# Mutating a minibinder against a DUF6310 domain-containing protein

The target is a DUF6310 domain-containing protein from Cystobacterineae.

Target sequence: MHNTCADKVPNNGFPGFDALINGKHFDAIQIRAGMLWEIKTDNFDTYSRALRDIVLGKQVPELRRERELARACGFNFRVGVRSAAHMAALEELEPTLDVVVMDWC

Starting binder: QDEDVIQIGPGQYVVDKELYQVDNISDSDEDLEGYDTDNLTDSDYAEIVYKKKKKKKKKALKKARKKRKKRRKKRKKKQ

The predicted pose of the binder on its target:
Amino acid sequence: MHNTCADKVPNNGFPGFDALINGKHFDAIQIRAGMLWEIKTDNFDTYSRALRDIVLGKQVPELRRERELARACGFNFRVGVRSAAHMAALEELEPTLDVVVMDWC
Amino acid sequence: QDEDVIQIGPGQYVVDKELYQVDNISDSDEDLEGYDTDNLTDSDYAEIVYKKKKKKKKKALKKARKKRKKRRKKRKKKQ
């Protein structure tokens, strides 16, 4: 699921590859856009409230760090998720995070 | 594309997912559907994730070894 979702990112310059940038593996890269992607394939809508809190508490700091690693090398950073609820939850905790729902996933 | 690693800029690379997947196994990549989370502590979650991550790492290492063997055989035929 995870790798096939990453490979199907529109205009993915290197399907089947991770981007190794600033010491971090990113799940996809769009070369023309200068965009590094992190793919989250959580089935978030099925999680209880308590589990959502635990997962988000881990994901938000991780994604902030990954965004900083990407930006330090001049890349934009985007997070792909499977559901609008997951996107909304991430955006509530980190409003400047670029999150999209992956309809190809 | 025959190369495992392609340089795309100074210190910037794209690397084969299957050969290097063990270095990129994410904690948040697991589907936790069906767990009773009303009683989960942070340490319970961490143990579940650790066990799943270890199983994924074993699978990734096995897949990487198989792919390296296949690529060595292909290179021998090219000679």

All structures and binding outcomes here are computational predictions, and none has been measured.

## Design 1: E33G and D42V

The binder's loop residue Glu33 hydrogen-bonds to target Asn43 and rests against Thr46, while its helical Asp42 grazes target Ile54. Scored against the target, this variant shows a predicted gain in affinity and becomes the incumbent.

Gly33 only brushes target Thr46 and Tyr47, but Val42 settles against target Ile54. Binder Gln21 gains a hydrogen bond to target Asn3, while binder Ile6 leaves target Phe14. A more flexible loop or the new hydrophobic contact could be responsible.

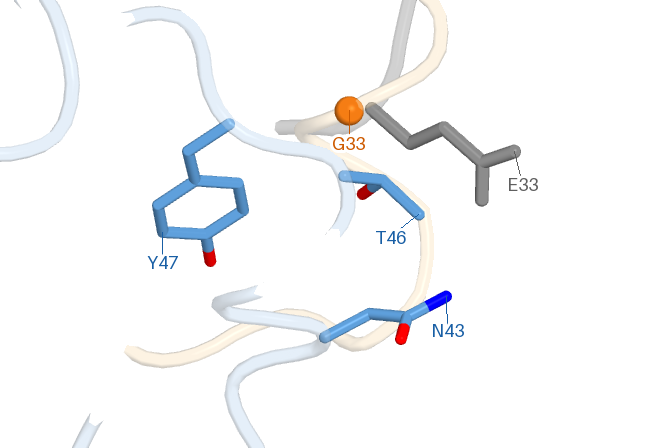
E33G near target Asn43, Thr46 and Tyr47, with the old side chain in gray, the new residue in orange and the target in blue. Each close-up shows one of several predicted models, with close polar atoms joined by dashes; a bond that most other predictions lack is treated as absent in the text.

## Design 2: Q12Y and T41L

Gln12, on the binder's second strand, lies against target Ile21 and Phe75, and the binder's loop residue Thr41 skims target Ile54. Following these mutations, the binder is expected to bind far less tightly than the incumbent.

No reliable pose emerges. Tyrosine may be too bulky here, though T41L could also be at fault.

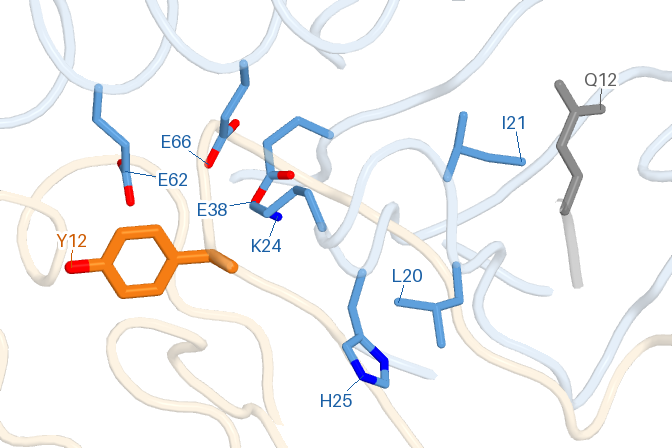
Q12Y laid onto the incumbent's pose, with target residues including Leu20 and Ile21.

## Design 3: S28M and L32Y

In the binder's loop, Ser28 hydrogen-bonds to target Asp42 and Leu32 leans on target Tyr47. Should both mutations be made, predicted recognition of the target deteriorates.

Tyr32 touches target Tyr47, Leu51 and Val55 and adds a backbone hydrogen bond to Tyr47, but Met28 finds no lasting partner. Binder Asp23 and Asn24 also lose contacts. Giving up the serine's polar bond may outweigh the extra packing.

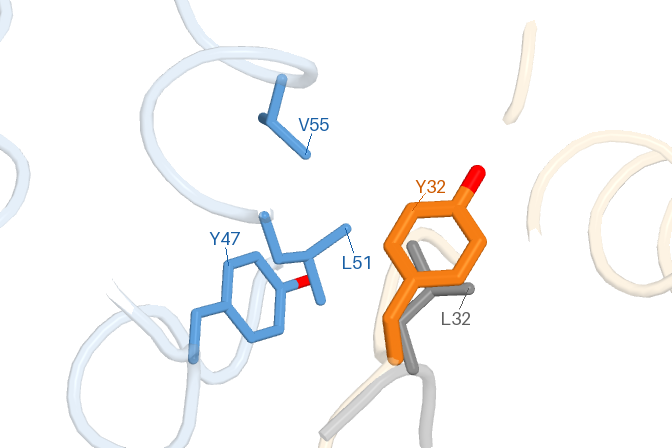
L32Y with target Tyr47, Leu51 and Val55.

## Design 4: Y13K and D38N

The binder's strand residue Tyr13 pairs backbones with target Leu20, and its loop residue Asp38 lightly touches target Ser48 and Ala50. In this variant, the binder's modelled hold on the target is weaker.

Lys13 keeps the pairing and adds packing against target Leu20. Although contacts form elsewhere, binder Gln21 and Thr37 lose hydrogen bonds to target Asn3 and Ser48, respectively, which may explain the drop.

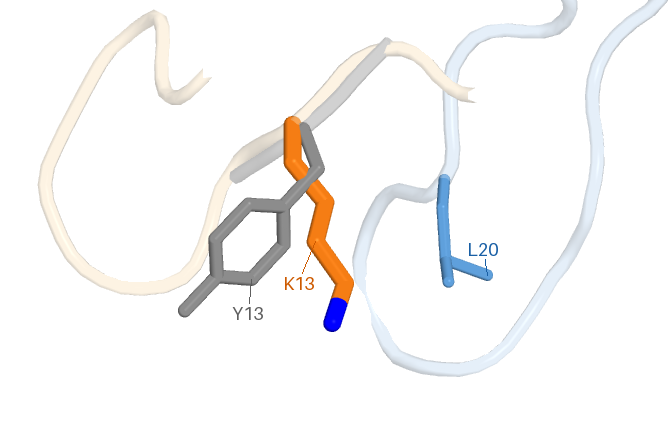
Y13K beside target Leu20.

## Design 5: G33K and T37P

In the binder's loop, Gly33 brushes target Thr46 and Tyr47. Binder Thr37 bonds to target Ser48 through backbone and side chain and rests on Leu51. Computed scoring places this variant far below the incumbent.

Its placement on the target is uncertain. Proline has neither a hydroxyl nor a backbone NH, so it could break the link to target Ser48, and both mutations restrict the loop's shape.

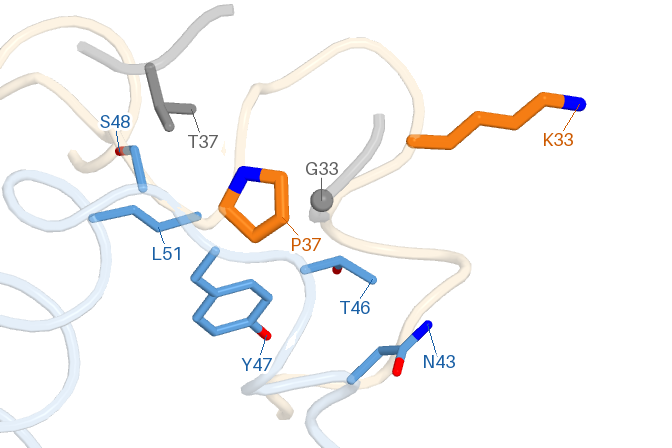
T37P and G33K laid onto the incumbent's pose, with target Asn43, Thr46, Tyr47, Ser48 and Leu51.

## Design 6: Q12N, L32M and L40E

Binder Gln12 contacts target Ile21 and Phe75. In the binder's loop, Leu32 meets target Tyr47 and Leu40 grazes target Leu51 and Ile54. It seems from the prediction that this variant binds less strongly than the incumbent.

Asn12 keeps its partners and Met32 also reaches target Leu51, but Glu40 makes no stable contact. Binder Thr37 leaves target Leu51, and binder Gln21 releases target Asn3. A carboxylate probably suits the hydrophobic surface beside position 40 poorly.

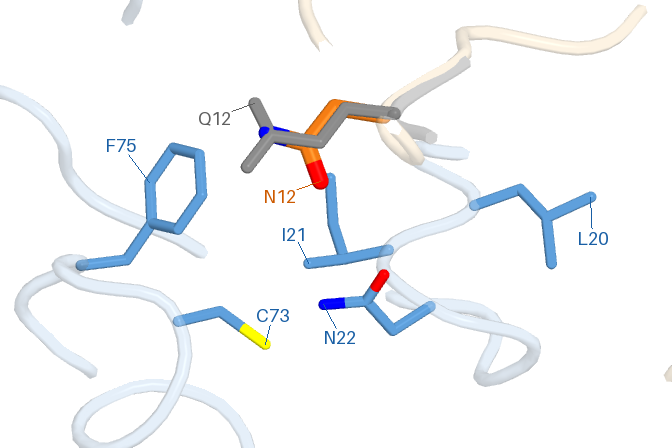
Q12N with target Leu20, Ile21, Asn22, Cys73 and Phe75.

## Design 7: Q12F, N24L and E30N

Binder Gln12 sits against target Ile21 and Phe75. In the binder's loop, Asn24 hydrogen-bonds to target Asp18 and Asp27 and touches His25, while binder Glu30 contacts target Met1. Scored against the target, this variant shows a large predicted loss in affinity.

There is no dependable pose to inspect. Leucine cannot replace asparagine's side-chain hydrogen bonds, and a ring may crowd position 12.

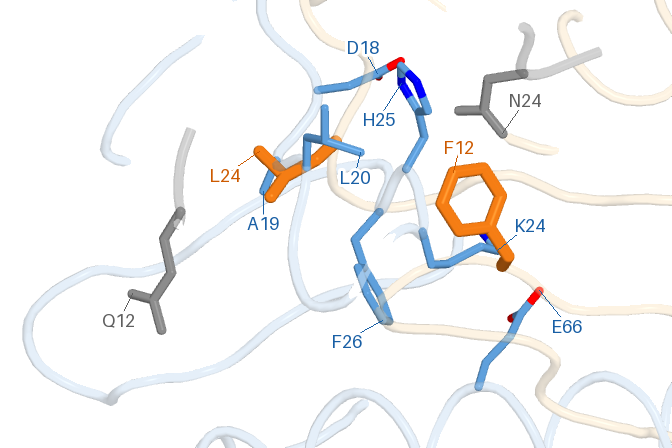
N24L and Q12F laid onto the incumbent's pose, with target residues including Asp18, Leu20 and His25.

## Design 8: K17I and S28D

The binder's loop residue Lys17 forms a salt bridge with target Asp7, bonds to the backbones of Gly16 and Asp27, and nestles among Asn3, Phe17 and Asp18. Binder Ser28 bonds to target Asp42. Following these mutations, the binder is predicted to bind much less tightly.

The complex cannot be modelled with confidence. Isoleucine removes a positive charge from an acidic site, and Asp28 could repel target Asp42.

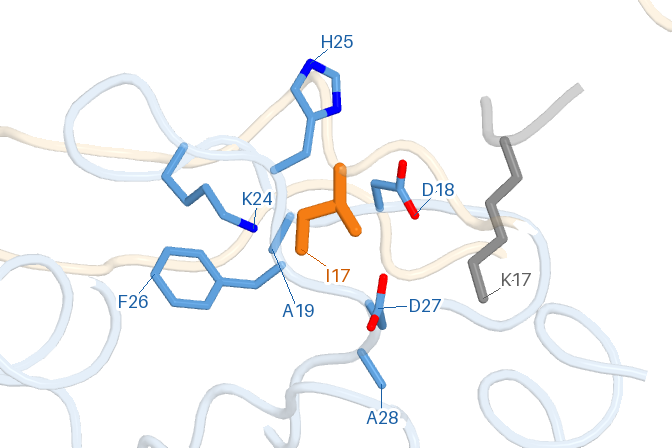
K17I laid onto the incumbent's pose, with target residues including Asp18, His25 and Asp27.

## Design 9: K17N, S28F and E30R

Binder Lys17, Ser28 and Glu30 engage target Asp7, Asp42 and Met1, respectively. Should all three be mutated, recognition of the target is expected to deteriorate sharply.

No convincing arrangement appears. Asparagine is polar but cannot form lysine's salt bridge, and phenylalanine lacks serine's hydroxyl, so either could contribute.

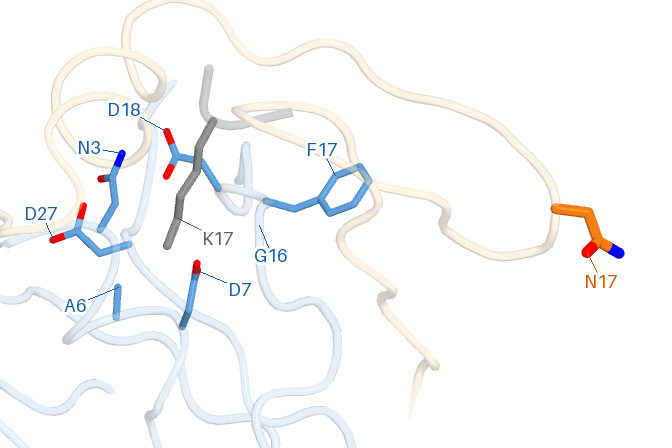
K17N laid onto the incumbent's pose, with target residues including Asp7, Gly16, Asp18 and Asp27.

## Design 10: Y13F and L40R

Binder Tyr13 pairs with the backbone of target Leu20, and binder Leu40 skims target Leu51 and Ile54. In this variant, the binder's predicted hold is weaker.

Phe13 preserves the pairing, while Arg40 has no consistent partner. Binder Leu32 and Asp36 gain hydrogen bonds, but binder Gln21 and Thr37 lose contacts. As with L40E, a charge beside the hydrophobic patch may unsettle the loop.

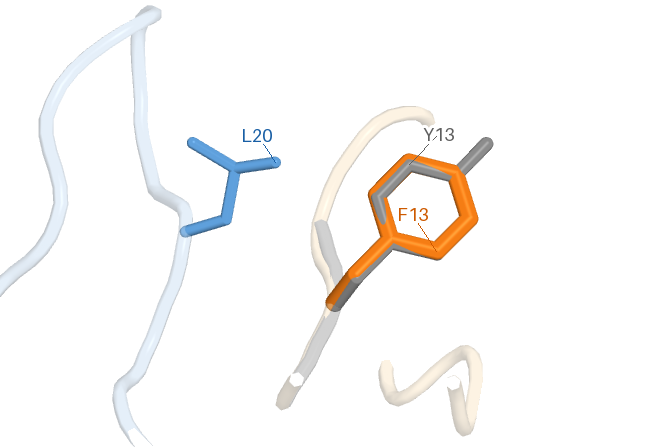
Y13F beside target Leu20.

## Design 11: Y13K and L32F

Binder Tyr13 holds target Leu20 through its backbone, and binder Leu32 rests on target Tyr47. Computed scoring places this variant above the incumbent, so both mutations carry forward.

Lys13 adds packing against target Leu20, and Phe32 spans target Tyr47 and Leu51. Binder Ile6 regains target Phe14 and binder Val14 reaches target Asp18, although binder Asp23 and Asn24 shed contacts. Because Y13K lost ground alongside D38N, the ring's broader hydrophobic contact is a tempting explanation, but neither mutation is tested alone.

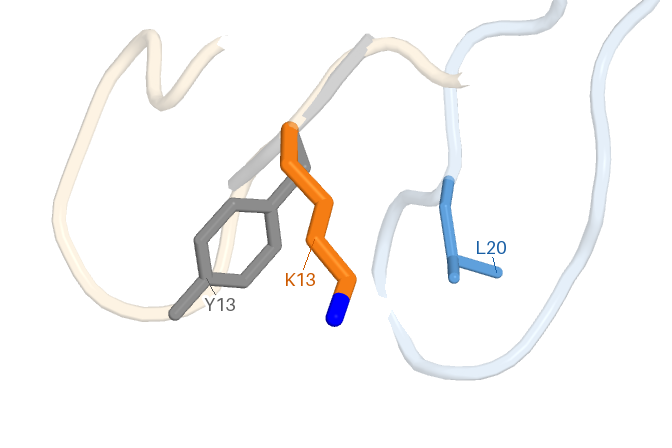
Y13K beside target Leu20.

## Design 12: V15N and S26T

The binder's strand residue Val15 pairs backbones with target Asp18, and its loop residue Ser26 touches target His2. It seems from the prediction that this variant binds far less strongly than the incumbent.

The pose is unresolved. Asparagine favors strands less than valine does, which might undermine the pairing.

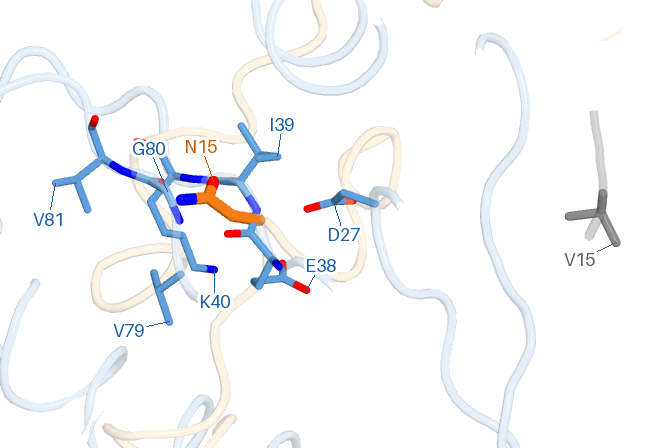
V15N laid onto the incumbent's pose, with target residues including Asp27, Glu38 and Lys40.

## Design 13: D29Q, E30I and V42D

The binder's loop residue Asp29 hydrogen-bonds to target Thr41 and the backbone of His2. Binder Glu30 now has no regular partner, and binder Val42 only grazes target Ile54. Scored against the target, this variant shows a predicted gain in affinity and becomes the incumbent, restoring the original Asp42.

Gln29 lies against target His2, while binder Ile30 and Asp42 just brush target Tyr47 and Ile54, respectively. Binder Ser28 gains a backbone hydrogen bond to target Thr41, but binder Lys17 and Asn24 lose polar links to target Asp18. These contacts do not readily explain the gain.

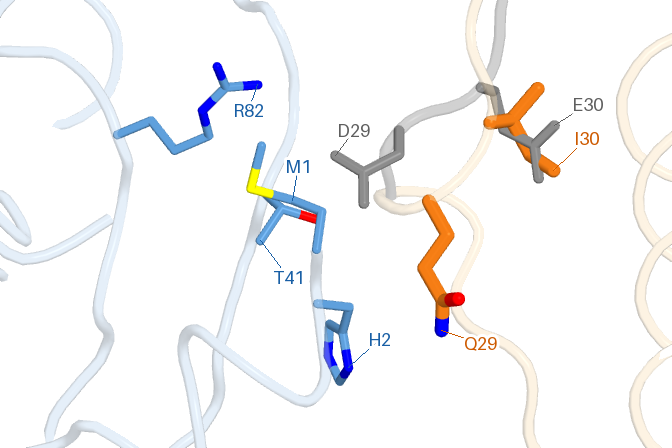
D29Q and E30I with target Met1, His2, Thr41 and Arg82.

## Design 14: V14A and S28E

The binder's strand residue Val14 sits among target Phe14, Phe17, Asp18 and Ala19. Binder Ser28 touches target Lys40 and bonds to Thr41 and Asp42. Following these mutations, the binder is expected to bind less tightly.

Ala14 reaches only the phenylalanines. Glu28 gains a salt bridge to target Lys40 and a hydrogen bond to His2, but lies near the target's negative Asp42. Reduced packing and repulsion may outweigh the new bonds.

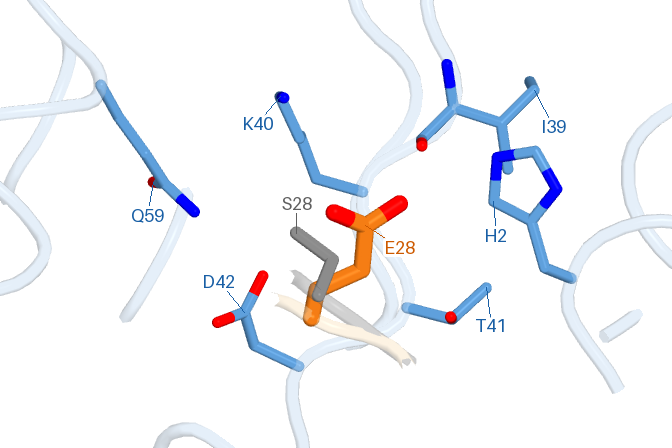
S28E with target residues including His2, Lys40, Thr41 and Asp42.

## Design 15: I8Y, V15R and D38L

On the binder's strands, Ile8 contacts target Phe14 and Val15 pairs with target Asp18. Binder Asp38 skims target Ser48 and Ala50. Should these mutations be made, predicted recognition deteriorates greatly.

Without a trustworthy pose, the cause stays open. Larger side chains could crowd the strands where they meet the target.

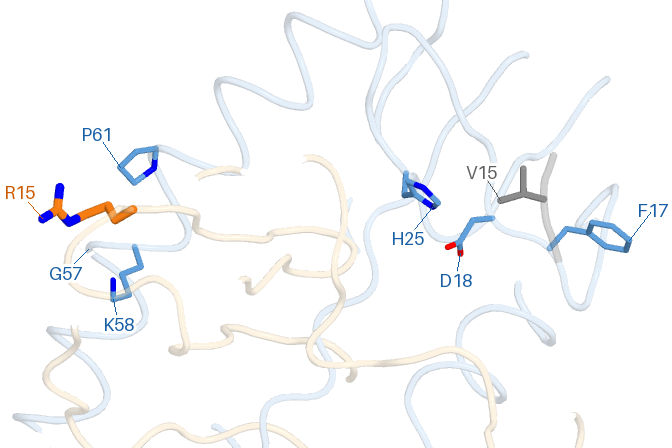
V15R laid onto the incumbent's pose, with target residues including Phe17, Asp18 and His25.

## Design 16: Q12R and Y45I

Binder Gln12 contacts target Ile21 and Phe75, while the binder's helical Tyr45 covers target Leu51, Ile54, Val55 and Lys58. Computed scoring places this variant far below the incumbent.

Arg12 keeps its packing and bonds to the backbone of target Cys73. Ile45, however, retains only target Ile54, and binder Thr37 and Leu40 lose contacts too. Losing the ring's broad coverage is a plausible cause, though Q12R may contribute.

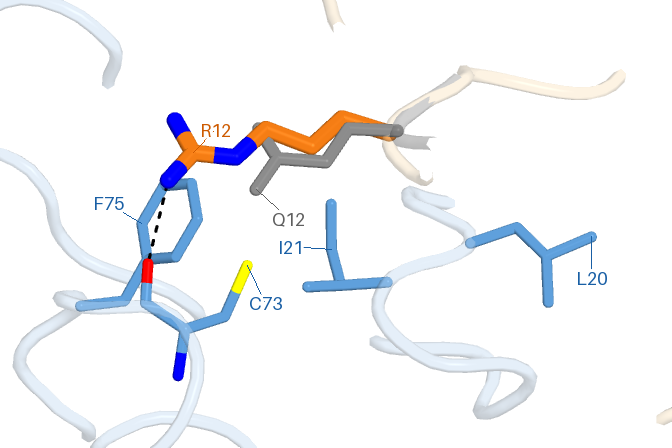
Q12R with target Leu20, Ile21, Cys73 and Phe75.

## The final incumbent

Design 13 ranks best, with predicted binding far better than the start's. It carries Y13K, D29Q, E30I, L32F and E33G, and its interface is modelled with confidence.

Final sequence: QDEDVIQIGPGQKVVDKELYQVDNISDSQIDFGGYDTDNLTDSDYAEIVYKKKKKKKKKALKKARKKRKKRRKKRKKKQ

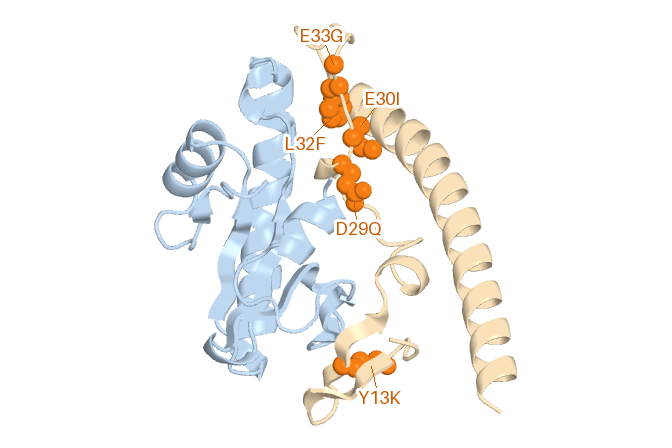
The final complex, with the target pale blue, the binder pale orange and side chains that differ from the start as orange spheres.

## What this target wants

Mutations always come in groups here, so single-position preferences are inferences. The predictions favor a binder strand whose positions 13 and 15 pair with target Leu20 and Asp18, with lysine acceptable at 13 and valine retained at 15. The binder's hydrophobic Ile6, Ile8 and Val14 cover the patch formed by target Phe14 and Phe17.

In the binder's loop, they favor lysine at 17 for target Asp7, a small serine at 28 for target Thr41 and Asp42, flexible glycine at 33, and threonine at 37 for target Ser48. The target surface around Tyr47, Leu51 and Ile54 appears to suit aromatic and hydrophobic partners, supplied by binder Phe32, Leu40 and Tyr45.

The predictions disfavor designs that replace binder Gln12, Val15, Lys17 or Ser28, shrink positions 14 or 45, put proline at 37, or bring a charge to 40.